A leucine at the very end of the target chain marked this site on an Immunity 22 family protein from Kosakonia, alongside hydrophobic strand residues, a loop and an acidic helical stretch. All structures and effects on binding described here were computed, and none was measured.

Target: MKNTLKMVKSSWKMESVTEPFFKYDDDGLEVYFMVFMGEDARNKDLNEYVSKNNLVSQDDIPDEDYNNAGYRIVHINFRSVSDFYFSDNSSGLSFYEESSTITPGFYEAIDGRKDKVGYVIIGHDLFVSIKGGHFTEYFTSL

Starting minibinder, 82 residues: GYEDFNSDEKFLFNLYSFISESLTTFIRKSAEERPEYAEEFEELLKLNKEAIEKLEAGEISFEEARAAIFKVRSEALAVKNR

In silico complex, binder last:
């Protein structure tokens, strides 16, 4: 029986370009990365841009603002971290089933006995294992 | 420079600097995968670096730096996906 990764349920997905940023201090372990909030959020952003700028339609939105619609920076804080470590993806993922199909993202780590043992954050070239009980999350605009 | 920023500005500067570093890594990898677009990627690396340098020097606003950095991200994705 091998360990598994189960995606944390969320309305967002880790963005494909930037890596997660980590900060560890007296306030705990804080993680930052860019996420896509889904098509509904994207459409709301686009409609807000049109209204705010008195445009005729979404076709008038500059390409960079059009392409950035729906994205946010997620802030995840683990206040009670007992342990964490960083490695490259190859080394970290070698302990998990179906590692070749795992995409960048935020996961619960499930051991071979089906117990949740922590969290894993997978970036493009980064694997982070976090042992902590609870996290909070919030979002800021790009 | 950085020491002249208030606490909110220091946070934003650190965030934009981190995004810029990630973009640098992404663009360099993209240039290795798509050497036919190396000149475009090199220009994007230059613009990315300039945005952070000018922001720290006080030559552009945080809004201008944000726009520049996310324009670089958008263009880098477009070039890579041609």

On binder helix 1, F11 lay against target H75, L15 and I19 against I73, and F18, S22 and F26 along the target's V17 to F21 segment. On helix 3, F70 met that terminal leucine, L142, while R73 paired with target E15. Each mutant was built on the best design so far, which I'll call the template.

Scoring placed L15V, F18Q and R73L far below the starting template in predicted binding. L15 had rested on target I73 and F18 on P20 and F21, while R73 had made a salt bridge to E15 and a hydrogen bond to N68. The mutant could not be placed reliably. Losing hydrophobic surface and a charge pair together may explain that, but no single mutation could be blamed.

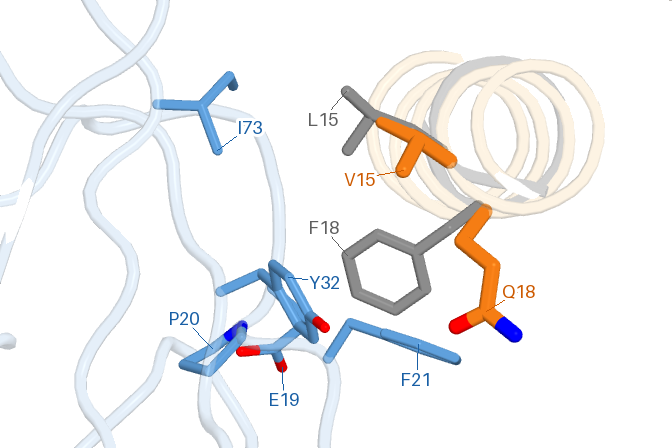
F18Q and L15V laid onto the earlier pose near target P20, F21 and I73, with old side chains gray, new ones orange and target residues blue. These views use one predicted model apiece and draw its polar contacts as dashes; the description keeps to bonds found in a majority of the models.

S22T with L23M was annotated as roughly neutral for predicted affinity, and the template stayed. Threonine still touched target T18, but replaced serine's hydrogen bond to the E19 backbone with simple packing. Position 23 only grazed the loop with either side chain, so it probably had little at stake.

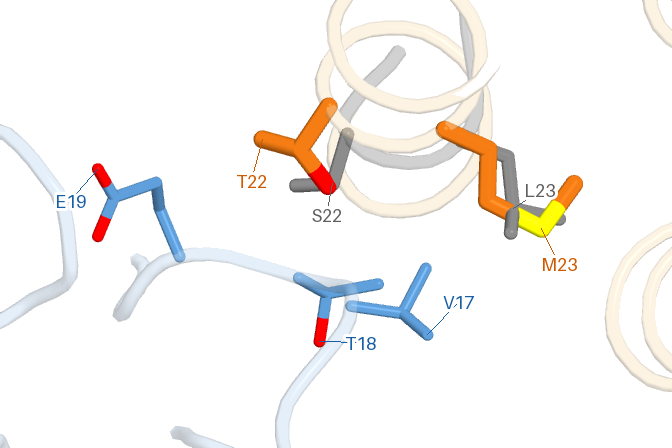
S22T and L23M beside target V17, T18 and E19.

The outcome of F18L with F26M was a predicted loss of binding. The two rings had covered target P20, F21 and V17, and no dependable pose emerged without them. Both replacements were hydrophobic, which suggests that size or shape mattered at one position at least.

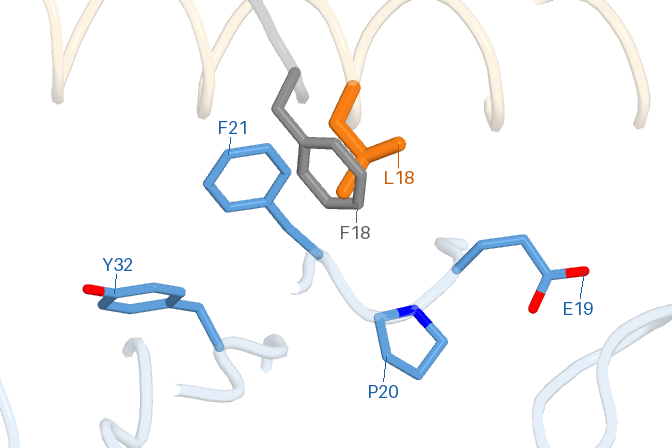
F18L near target E19, P20, F21 and Y32.

A67R, F70L and K71R ranked far above the template in modelled binding. Neither A67 nor K71 had held a steady contact, whereas R67 formed salt bridges with target E64 and D65, and R71 with E64. Arginine's long reach and broad charged tip suit such clustered carboxylates. The smaller L70 gave up target M34 but kept N68 and L142, and binder Y16 and I19 also settled onto L142. Charge pairing and repacking could both have contributed, and all three mutations were carried forward.

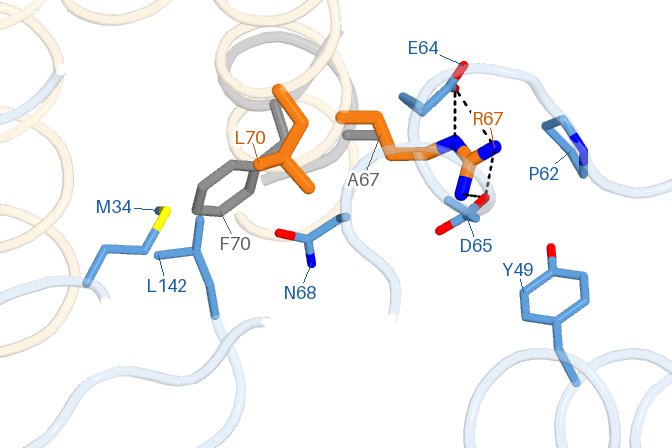
F70L and A67R among target M34, E64, D65, N68 and L142.

F11W, L23I and L77Q were classed as reducing predicted affinity. W11 touched the same target residues as F11, namely Y32 and H75, and position 23 remained marginal. Q77 stayed on target V17 and added a hydrogen bond to S16. The contacts gave no clear explanation, though a polar amide beside valine may have been costly.

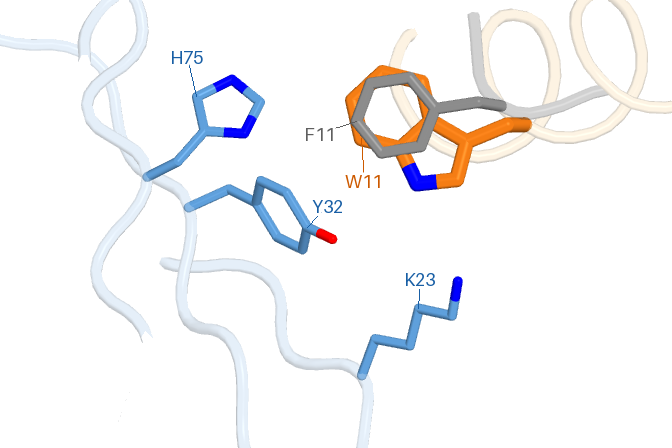
F11W beside target K23, Y32 and H75.

For F11E with L15R, the computed result was a large loss of binding. Glutamate at 11 lost the ring's contacts with target Y32 and H75. R15 reached I73, T140 and the S141 backbone, more than the leucine had engaged, but binder Y16 left L142 and F18 left E19 and P20. Two charges probably suited this largely hydrophobic face poorly.

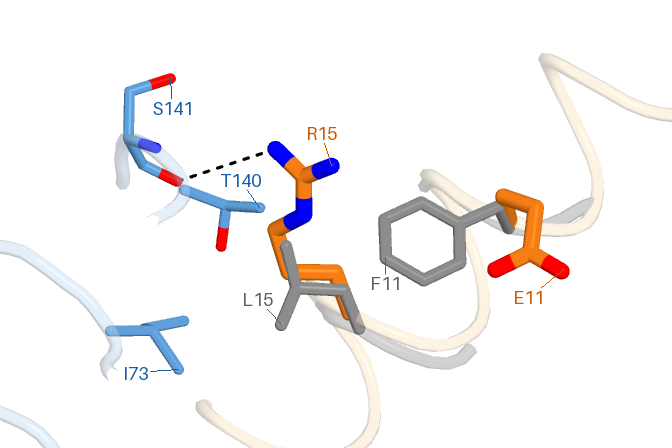
L15R and F11E near target I73, T140 and S141, with the old binder laid onto the new pose.

The calculation put Y16F, S22N and F26L far below the template. Each replacement kept its target partners: L142 for F16, T18 and the E19 backbone for N22, and V17 for L26. Elsewhere, binder F18 slipped off E19 and P20, and R73 lost its packing against E15. That hinted at a poorer fit along the loop, without fully explaining so large a drop.

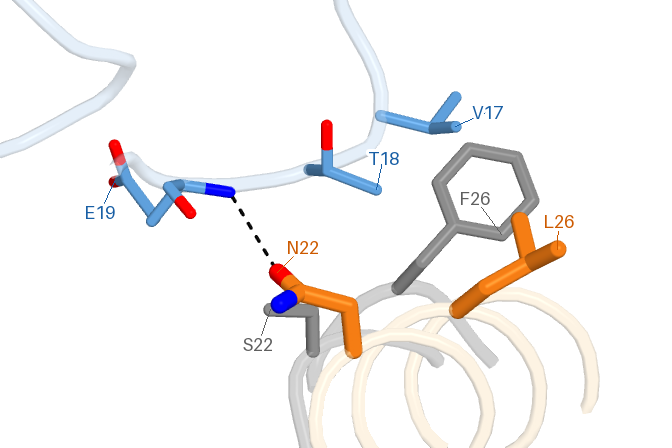
S22N and F26L along target V17, T18 and E19.

S22D with R66H was annotated as strongly lowering predicted affinity. S22 had hydrogen-bonded to the target E19 backbone, while R66 had paired with D65 and leaned on L142. The mutant's pose was uncertain. Aspartate would bring negative charge to an acidic target, and the shorter, mostly neutral histidine would struggle to keep the salt bridge, so either could have hurt.

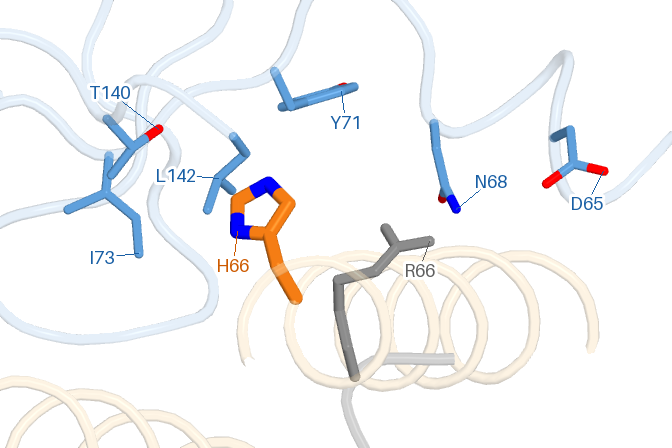
R66H near target D65, N68 and L142.

The outcome of L15M, R71M and S74G was weaker modelled binding. M15 found target F21, but M71 lay against E64 with no charge to pair, and G74 lost serine's hydrogen bond to N67. Those missing polar contacts were a plausible cause, as was glycine's tendency to destabilize helices.

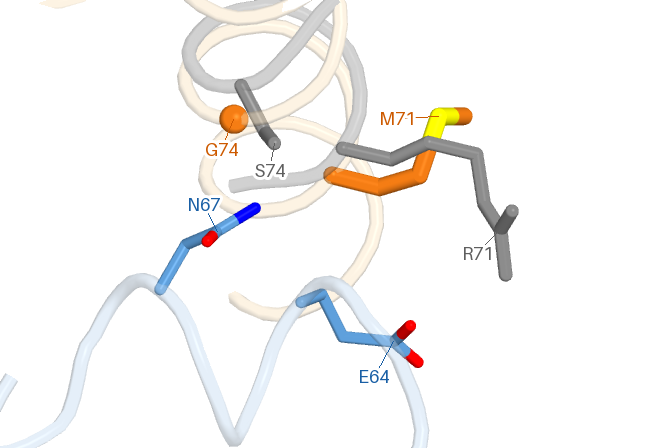
S74G and R71M beside target E64 and N67.

L15M, F26Y and K29E fell below the template in predicted binding. M15 touched target I73, and Y26 stayed on V17. Reversing the charge at 29 exchanged a salt bridge with target D125 for a hydrogen bond to H124. Binder Y16 and I19 also came away from L142, so the cost may have been spread across the interface.

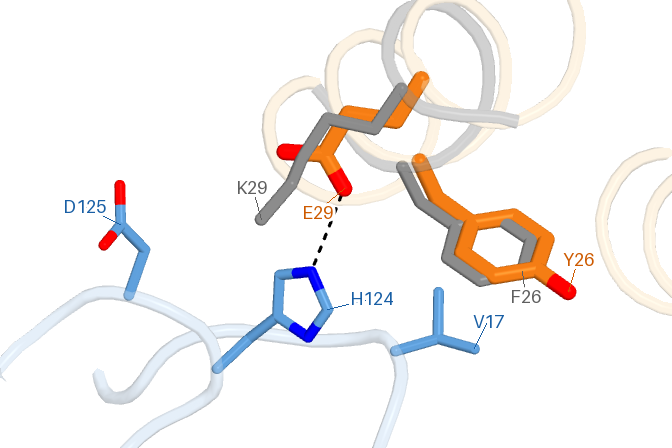
K29E and F26Y near target V17, H124 and D125.

The call on F11L, L15F and R73P was a steep fall in expected affinity. F11 had covered target Y32 and H75, L15 had brushed I73 and L142, and R73 had touched M34 and paired with E15. No trustworthy pose remained. Proline was a natural suspect, since it removes the charge and disrupts helices, but it was not tested alone.

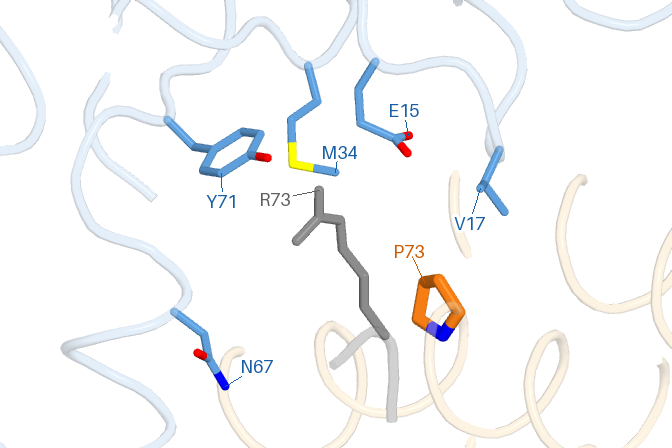
R73P near target E15, M34 and N67.

L15R, Y16I and L77R produced a large predicted loss of binding. R15 lay against target I73 and T140, I16 lost tyrosine's contact with L142, and R77 hydrogen-bonded to Y71 instead of covering V17. The binder shifted, and its F11 left target Y32. The new contacts apparently could not repay the lost hydrophobic packing.

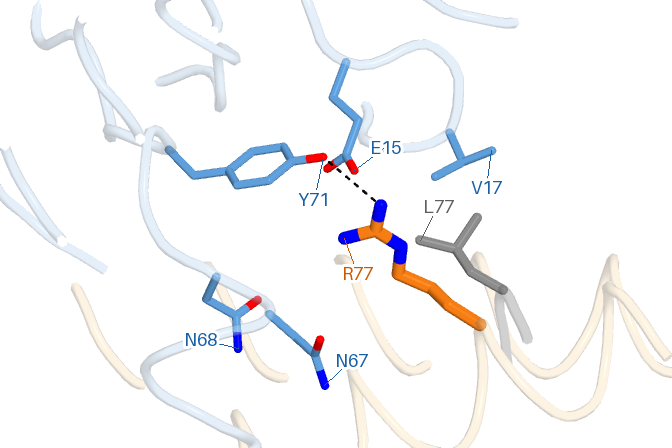
L77R among target E15, V17 and Y71.

Scoring put F18N with S74L above the template in predicted binding. N18 kept only target F21, releasing E19 and P20. L74 traded the hydrogen bond to N67 for packing against D63 and N67, a reminder that polar residues also offer surface to lean on. Binder L15 meanwhile settled onto F21 and I73, perhaps helped by the smaller neighbor at 18. Both mutations entered the template, their separate effects unknown.

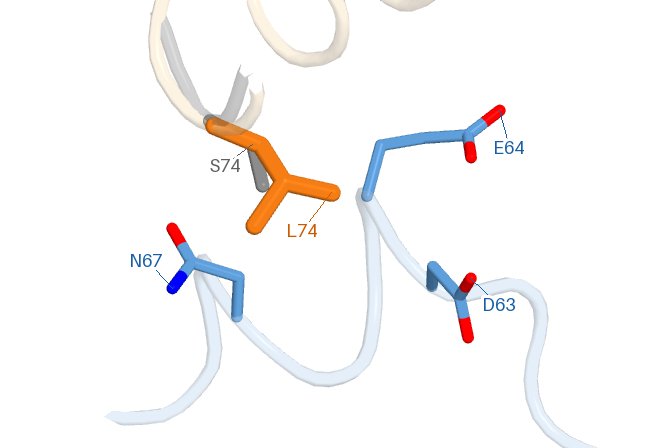
S74L beside target D63, E64 and N67.

L15E, F26E and L74F were annotated as sharply reducing modelled affinity. L15 had contacted target F21 and I73, F26 had covered V17, and L74 had met D63 and N67. The mutant had no convincing placement. Two carboxylates facing hydrophobic patches were the likely trouble, leaving the larger ring at 74 impossible to judge.

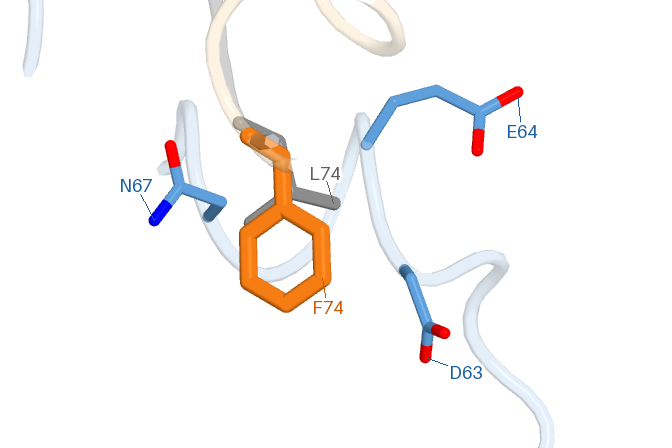
L74F laid onto the earlier pose near target D63, E64 and N67.

E21K, K29Y and V79L brought no real change in predicted binding and were not kept. Binder positions 21 and 79 had no stable target contact before or after. K29 no longer held target D125 in this template, and tyrosine only skimmed it.

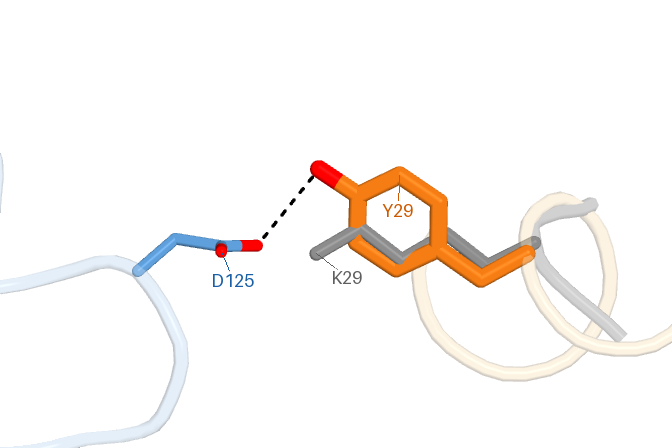
K29Y near target D125.

K29Y and V79L without E21K came out about level with the template in computed binding. Again Y29 just grazed target D125 and L79 made no lasting contact. Comparing the two mutants suggested that the charge at binder position 21 mattered little.

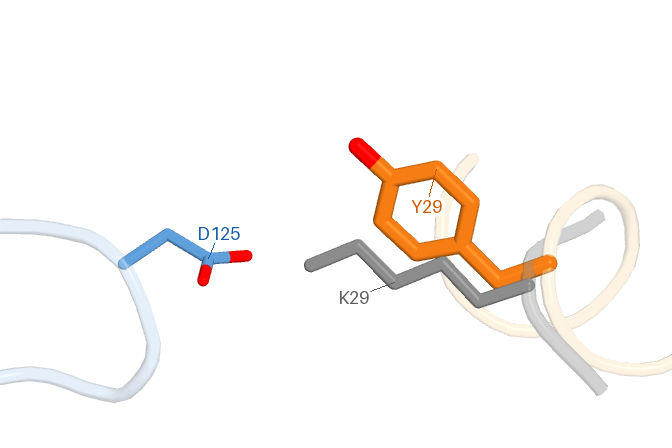
K29Y and target D125 in the mutant without E21K.

The best design overall carried F18N, A67R, F70L, K71R and S74L. It ranked far above the start in predicted binding, with a confidently modelled interface.

Final sequence: GYEDFNSDEKFLFNLYSNISESLTTFIRKSAEERPEYAEEFEELLKLNKEAIEKLEAGEISFEEARRAILRVRLEALAVKNR

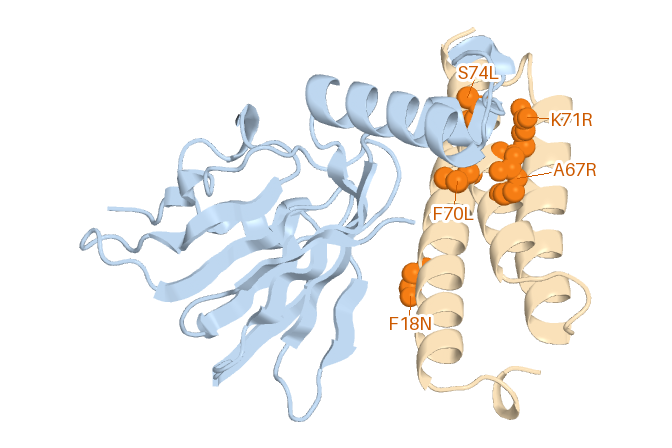
The whole final complex, with the target pale blue, the binder pale orange and side chains that differ from the start as orange spheres.

Against this target, the predictions favored arginines along binder helix 3: R66, R67 and R71 facing target D63, E64 and D65, and R73 facing E15. Leucines completed that face, with L70 on target N68 and L142, L74 on D63 and N67, and L77 on V17.

On helix 1, they favored hydrophobic or aromatic side chains: F11 on target Y32 and H75, L15 on F21 and I73, Y16 and I19 around L142, and F26 on V17. A small hydroxyl side chain suited position 22, and 18 accepted asparagine alongside S74L. Judging from combined mutations, the things to avoid were charges at binder positions 11, 15 and 26, polar replacements at 77, aspartate or asparagine at 22, loss of the interface arginines, and proline or glycine in helix 3.